# Editing a nanobody against the UPF0235 protein NIS_1507

The starting design was a nanobody (VHH) of 126 residues, directed at the UPF0235 protein NIS_1507 from Campylobacterota.

Target, possibly a single domain: MWYKIEDDQVHMFIKAQPNASKNKIAGILGDSLKIAIKAPAVEGAANKELVKFLSKTFKVAKSDIVFASGETSKRKHIVMPYNKKIDDFIKELTQ

Starting nanobody: QVQLQESGGGLVQAGGSLRLSCAASGSGIIVGDMGWYRQAPGKEREFVAGITFFGDTKYADSVKGRFTISRDNAKNTVYLQMNSLKPEDTAVYYCAVEAGLSYGDGLDDPDTYDYWGQGTQVTVSS

The predicted pose of the binder on its target:
Amino acid sequence: MWYKIEDDQVHMFIKAQPNASKNKIAGILGDSLKIAIKAPAVEGAANKELVKFLSKTFKVAKSDIVFASGETSKRKHIVMPYNKKIDDFIKELTQ
Amino acid sequence: QVQLQESGGGLVQAGGSLRLSCAASGSGIIVGDMGWYRQAPGKEREFVAGITFFGDTKYADSVKGRFTISRDNAKNTVYLQMNSLKPEDTAVYYCAVEAGLSYGDGLDDPDTYDYWGQGTQVTVSS
């Protein structure tokens, strides 16, 4: 499962795809949410752009978006506060 | 690959109503913004209405209050309820969809959309 909810936080398992022409959530592949990132495949740049994209998409402060693991890997484990925007996103994908 | 199937067009008298549907199909897809455009003979294609994944909408001024866009994300289907139809609404109506979810900006920008339907004719007689 590409997400789990624990203690008012959502855990997302993200496969980041750098060097994209724009930021977007591209689809679900296995146990990962694929996210295209408009940033070069240099880890610091891609991670910063990913955090910015998630912050804007789900209306979560950048400082509240935390890498639990995967800062240097393609499959990233990200934790952020669970909110209504995230709930709507999950519900719309599973209905 | 996303495939689009439009339906619901036809001939209707002025003041009448029609409901257009467009279903997007594909394995493992996330459909972002969805919208409707129209093209009357001899005119450029124009924006009618758009809706984000989260349900935010935008309408052309010419259809505000008469048309309602909606979507069913379980079916990846967008709808256009067209009420109080006028002869100037006569056009081929195209559905348009974005592959993947972005910020939701630019509902009226045709470059937002990656896939376009074949179109369905709406004819409003006076």

Nanobody numbering is sequential along the chain. All structures and binding effects here are model predictions, and experiments might disagree.

The nanobody lay across a target strand and neighbouring helices. In CDR1, I30 touched target G27 and L93. In CDR2, F53 met target F89, E92 and L93, while F54 met target K85, D88 and F89. Framework N73 hydrogen-bonded to target E92. In CDR3, A99 and L101 made backbone hydrogen bonds to target K24 and I25, E98 formed a salt bridge with target K22, and Y103 rested against target F53 and K56.

Each mutant was built from and compared with the template, the best design up to that point.

## I30T

I30T was predicted to weaken binding greatly. Threonine still touched target L93 and gained a backbone hydrogen bond to target A26, but no longer lay against G27. A smaller, polar side chain probably covered this nonpolar spot poorly.

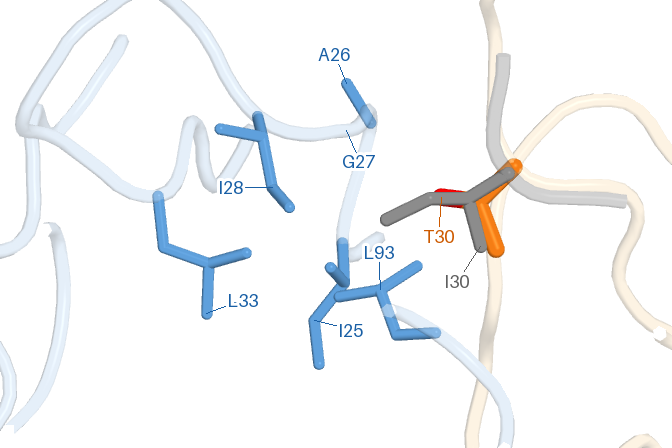
I30T near target A26, G27 and L93, with the old side chain gray, the new one orange and target residues blue. Each close-up shows one of several predicted models, with close polar atoms joined by dashes; the description keeps to bonds found in a majority of the models.

## F53I

The predicted effect of nanobody F53I was strongly negative. The ring had spanned target F89, E92 and L93, and without it the model could not place the nanobody reliably. Isoleucine is also hydrophobic, so the ring's size or flatness probably mattered.

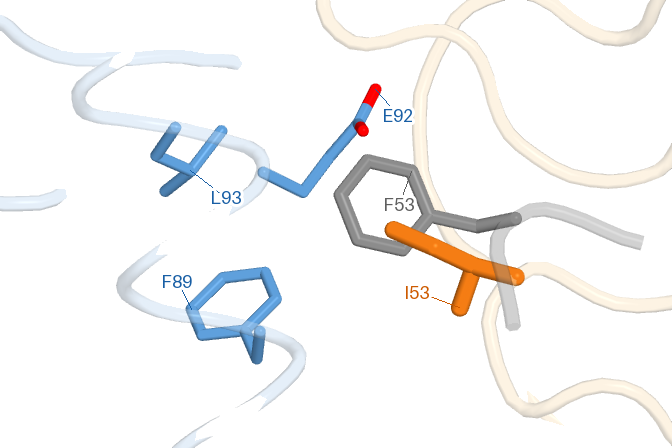
Nanobody F53I with target F89, E92 and L93.

## G100F

G100F was expected to be a much weaker binder. This CDR3 glycine had only grazed target K24, I25 and A26, and the mutant had no dependable binding position. There was probably little room for a side chain so near the strand.

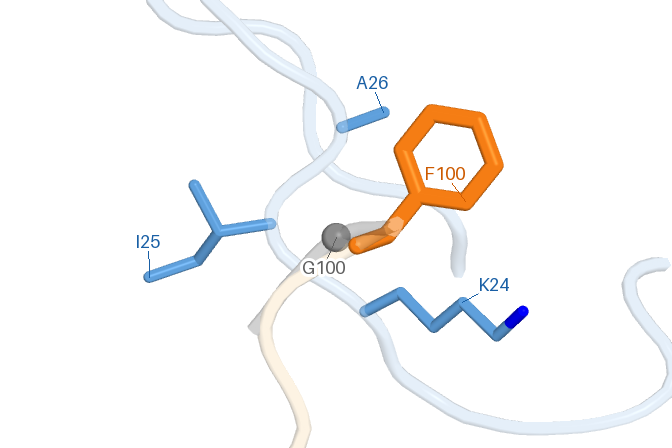
G100F beside target K24, I25 and A26.

## F54I

F54I was predicted to be very harmful. Phenylalanine had lain against target K85, D88 and F89, whereas isoleucine left the docking uncertain. A shorter, branched side chain may have failed to cover that helix surface.

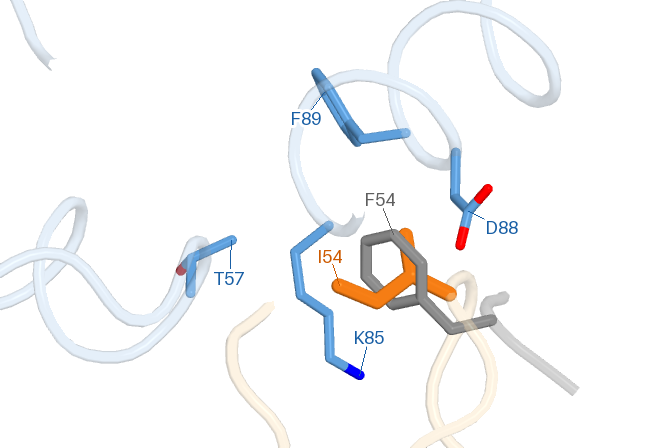
F54I with target T57, K85, D88 and F89.

## I30P and Y103F

Together, I30P and Y103F were predicted to be harmless, with no clear gain, and the template stayed. Proline kept the contacts with target G27 and L93 and added A26, consistent with a site suited to nonpolar residues. F103 stayed against target F53 but exchanged K56 for T57. The two edits could have offset each other.

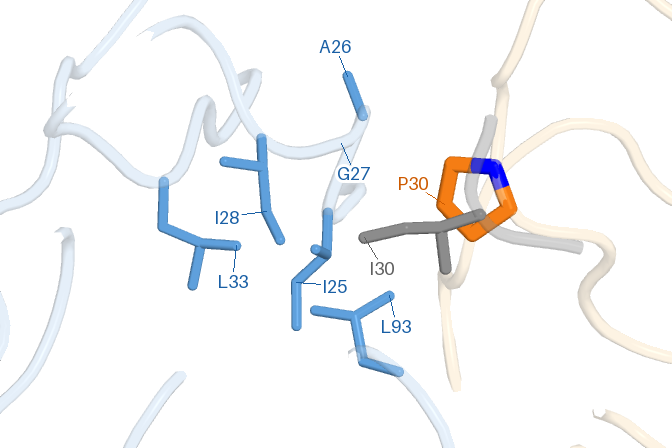
I30P near target A26, G27 and L93.

## L101K

L101K was predicted to weaken binding sharply. Leucine had nestled against target I25 and F89 while its backbone paired with I25. Lysine gave no trustworthy arrangement, plausibly because it brought a charge into a hydrophobic site.

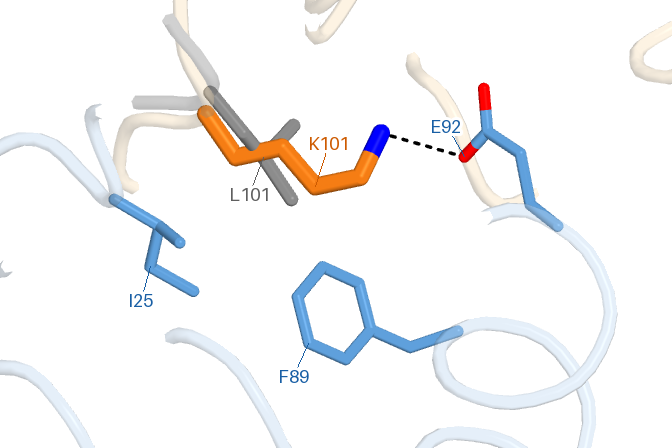
L101K with target I25, F89 and E92.

## I30K

For I30K, the predicted effect was heavily negative. Isoleucine had covered target G27 and L93, but with lysine the complex could not be modelled with confidence. As with threonine, polarity seemed unwelcome here.

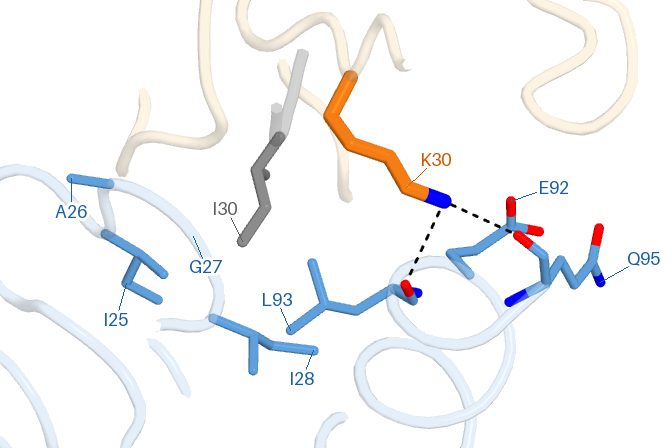
I30K near target G27, E92 and L93.

## F54L

F54L was expected to be a weaker binder. Leucine kept target K85 and D88 but touched E92 in place of F89, and the salt bridge from nanobody E98 to target K22 disappeared. Leucine apparently imitated the ring better than isoleucine had, though incompletely.

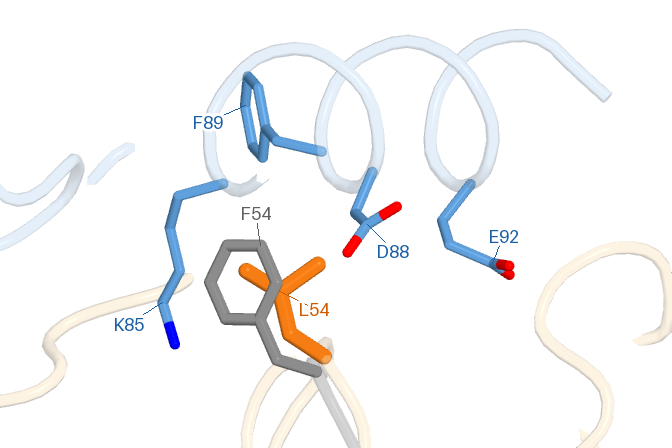
F54L with target K85, D88, F89 and E92.

## F54E

F54E was predicted to be severely harmful. No credible docking replaced the ring's contacts with target K85, D88 and F89. Glutamate might have paired with K85, but it removed nonpolar surface and may have repelled D88.

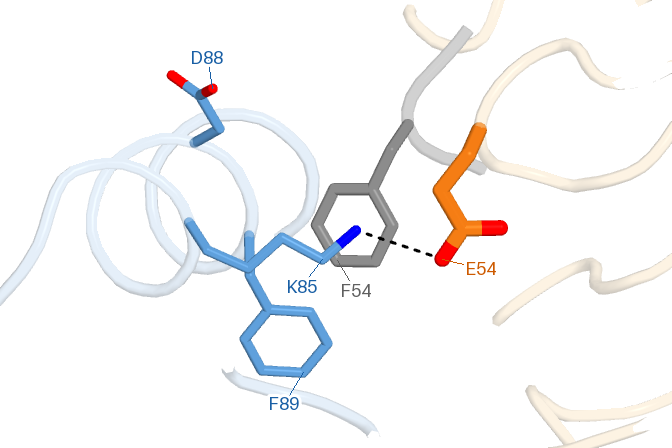
F54E with target K85, D88 and F89.

## D111S

The predicted effect of D111S was neutral, and the edit was not kept. Neither residue at this CDR3 position touched the target consistently. A backbone hydrogen bond appeared between nanobody G28 and target I28, without evident benefit.

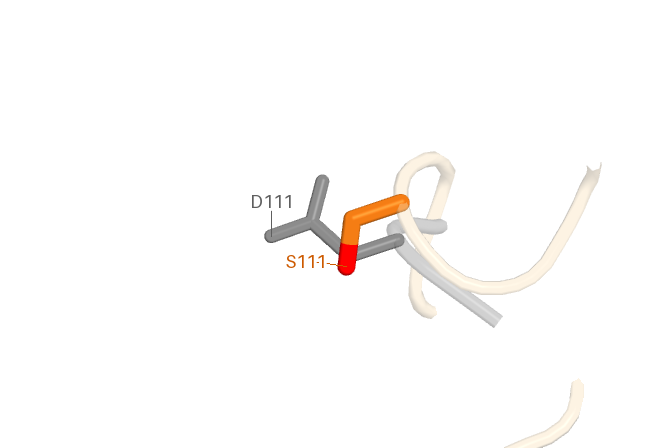
D111S, with no target residue near enough to be drawn.

## F54P and D105T

Combining F54P with D105T was expected to give a far weaker binder. Its placement was unreliable. F54 had touched target K85, D88 and F89, while D105 in CDR3 had no stable partner. The other F54 mutants make proline the likelier cause, but the edits were not separated.

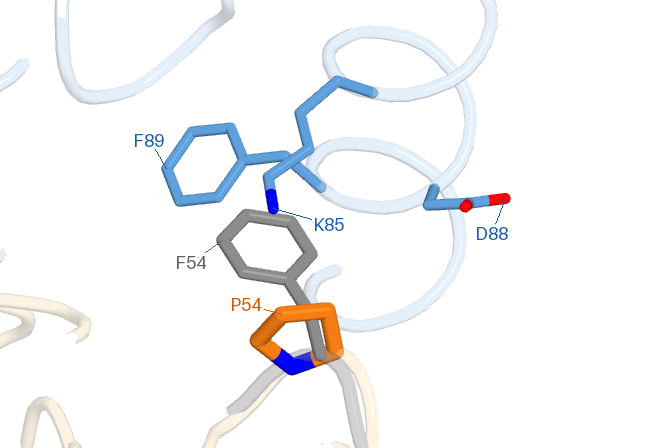
F54P laid onto the earlier design's pose, with target K85, D88 and F89.

## G100S

G100S was predicted to weaken binding. Serine pressed against target K24, which glycine had only brushed. Meanwhile nanobody F53 lost target L93, F54 lost target F89, and N73 lost its hydrogen bond to target E92. Even a small side chain seemed to shift the fit, though less disruptively than phenylalanine.

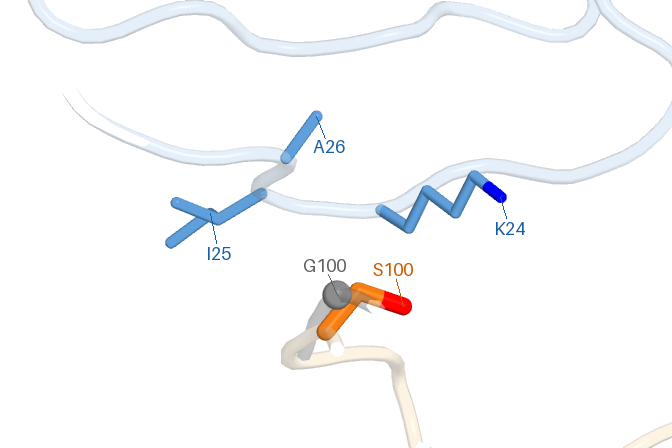
G100S beside target K24, I25 and A26.

## Y103D

Y103D was predicted to strengthen binding and became the template. Tyrosine had leaned on target F53 and K56. Aspartate kept F53 and formed hydrogen bonds with target N23, including one between backbones. Nanobody F54 also reached target F58, although N73 lost its hydrogen bond to target E92. The shorter, polar side chain may have let CDR3 settle against the target loop.

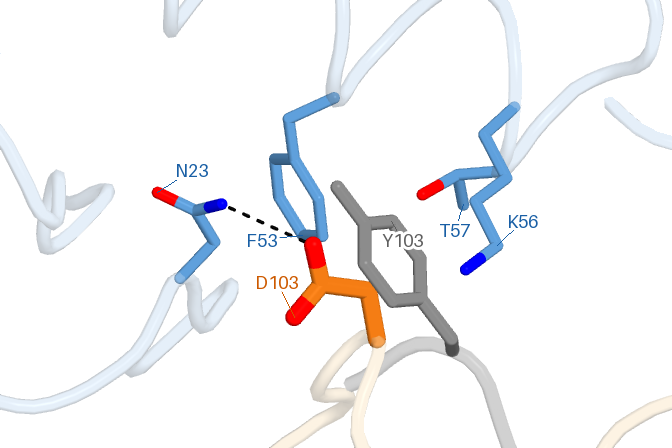
Y103D with target N23, F53, K56 and T57.

## L101Q

The predicted effect of L101Q was negative. Glutamine kept the backbone bond to target I25 but lost leucine's side-chain contacts with I25 and F89. New salt bridges, from nanobody D105 to target K56 and from D114 to target K24, did not compensate. Like the lysine mutant, this suggested a need for a hydrophobic side chain.

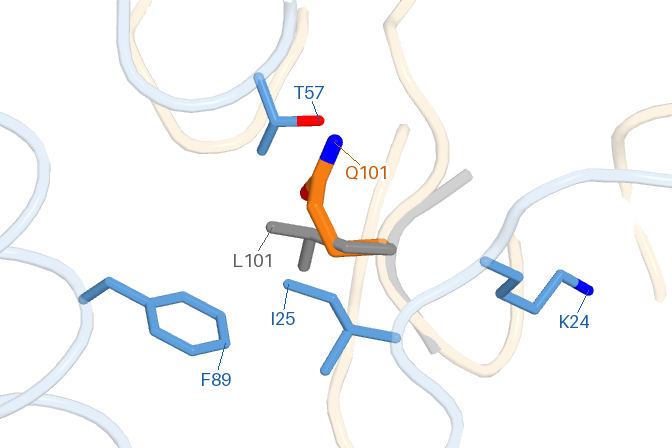
L101Q with target K24, I25, T57 and F89.

## I29V

I29V was predicted to be helpful and joined Y103D in the template. Neither residue at this CDR1 position held a lasting target contact, so the effect was presumably indirect. Nanobody D103 gave up its side-chain contact with target N23, and both D103 and D105 formed salt bridges with target K56. The contacts do not explain how valine caused this.

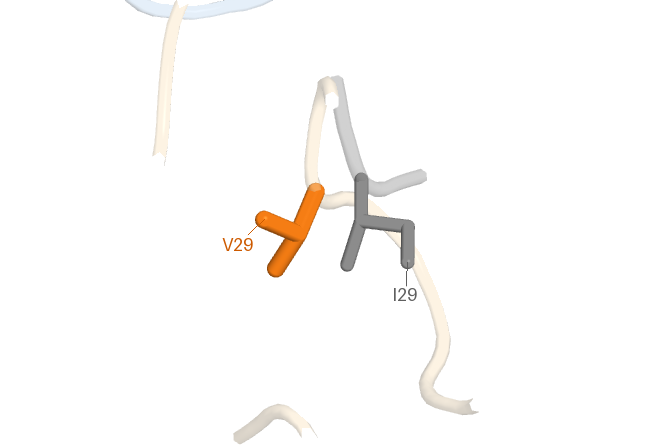
I29V, with no target residue within drawing range.

## D33A and S102G

The mutant carrying D33A and S102G was expected to be a stronger binder, and both edits entered the template. Position 33 in CDR1 made no regular target contact before or after. Position 102 in CDR3 only skimmed the surface around target N23, K24 and F53 in either form. Nanobody D111 gained a backbone hydrogen bond to target K22, while E98 lost its salt bridge there. Glycine may have eased the loop's fit, but neither edit can be credited alone.

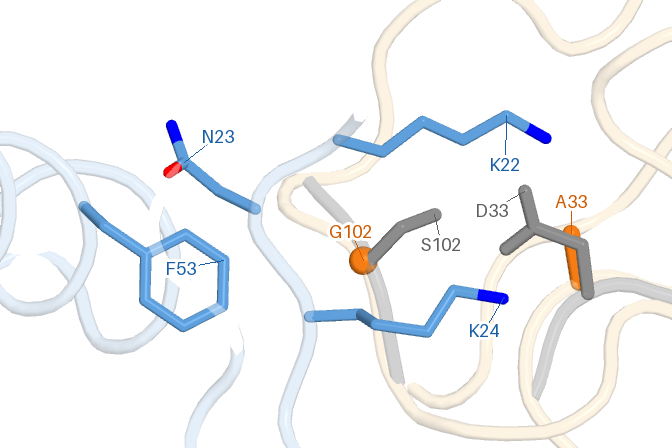
S102G and D33A, with target K22, N23, K24 and F53.

## D105L

D105L was predicted to be harmful. Aspartate had formed a salt bridge with target K56, whereas leucine found no consistent partner. Nanobody D103 lost its bridge to K56 too, suggesting that the two acids engaged this lysine together.

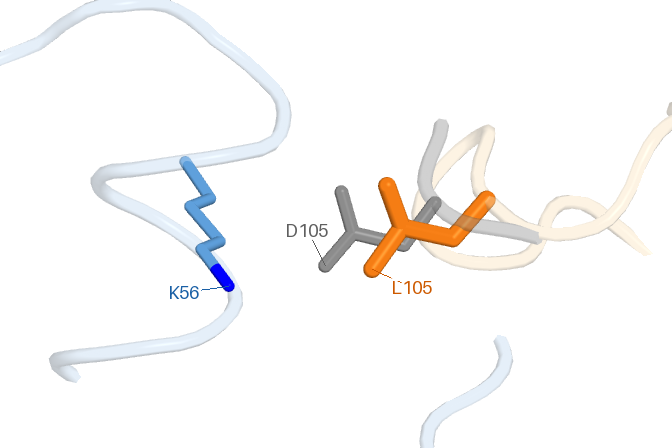
D105L near target K56.

## F53R and F54W

Nanobody edits F53R and F54W together were predicted to weaken binding substantially. Arginine formed a salt bridge with target E92 but lost the ring's contact with F89. F54 had sat against target T57, F58 and K85, while tryptophan only brushed T57, K85 and F89. Lost nonpolar contact probably outweighed the charge pair, though each edit's share is unknown.

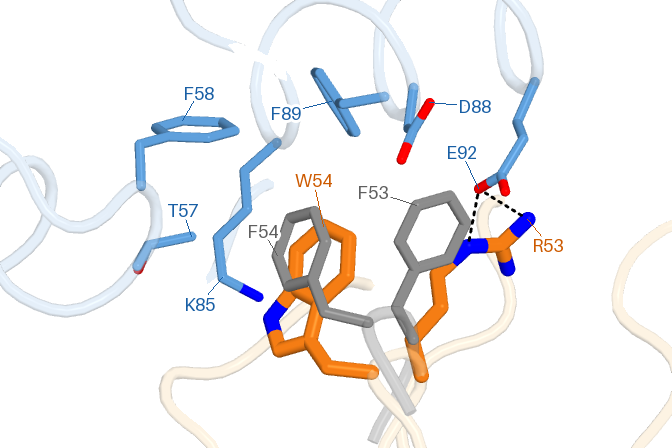
F54W and F53R with target T57, F58, K85, D88, F89 and E92.

## The final design

The best design carried I29V, D33A, S102G and Y103D. It was expected to be a much stronger binder than the start, and its interface was modelled with confidence.

Final nanobody: QVQLQESGGGLVQAGGSLRLSCAASGSGVIVGAMGWYRQAPGKEREFVAGITFFGDTKYADSVKGRFTISRDNAKNTVYLQMNSLKPEDTAVYYCAVEAGLGDGDGLDDPDTYDYWGQGTQVTVSS

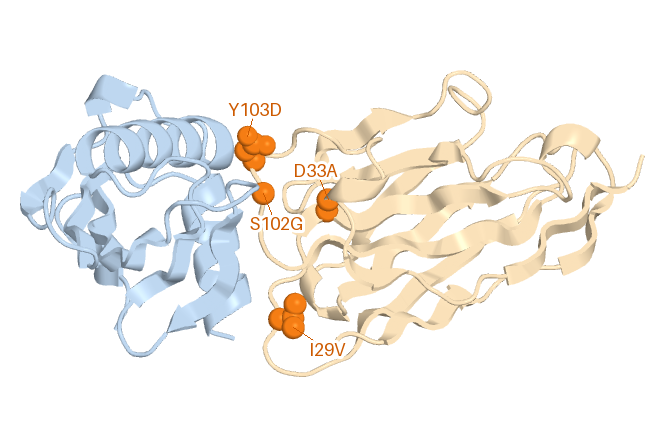
The final complex, with the target pale blue, the nanobody pale orange and the side chains that differ from the start as orange spheres.

## What this target wants

The predictions favor a nonpolar core around target I25, F89 and L93, covered by nanobody I30, F53 and L101, with F54 alongside against target T57, F58 and K85. They favor phenylalanine at nanobody positions 53 and 54, leucine at 101, and a nonpolar residue at 30, where proline was tolerated alongside Y103F.

Along the target strand, they favor close backbone contact from A99 and L101, with glycine between them. At the rim, they favor acids facing target lysines: D103 and D105 at K56, and, untested by any edit, D114 at K24. Valine at 29 and the A33/G102 pair are worth keeping, although their roles are unclear.

The changes to avoid are polar or charged residues in the core, aliphatic substitutes for the CDR2 rings, any added bulk at 100, and loss of the acid at 105 once it pairs with target K56.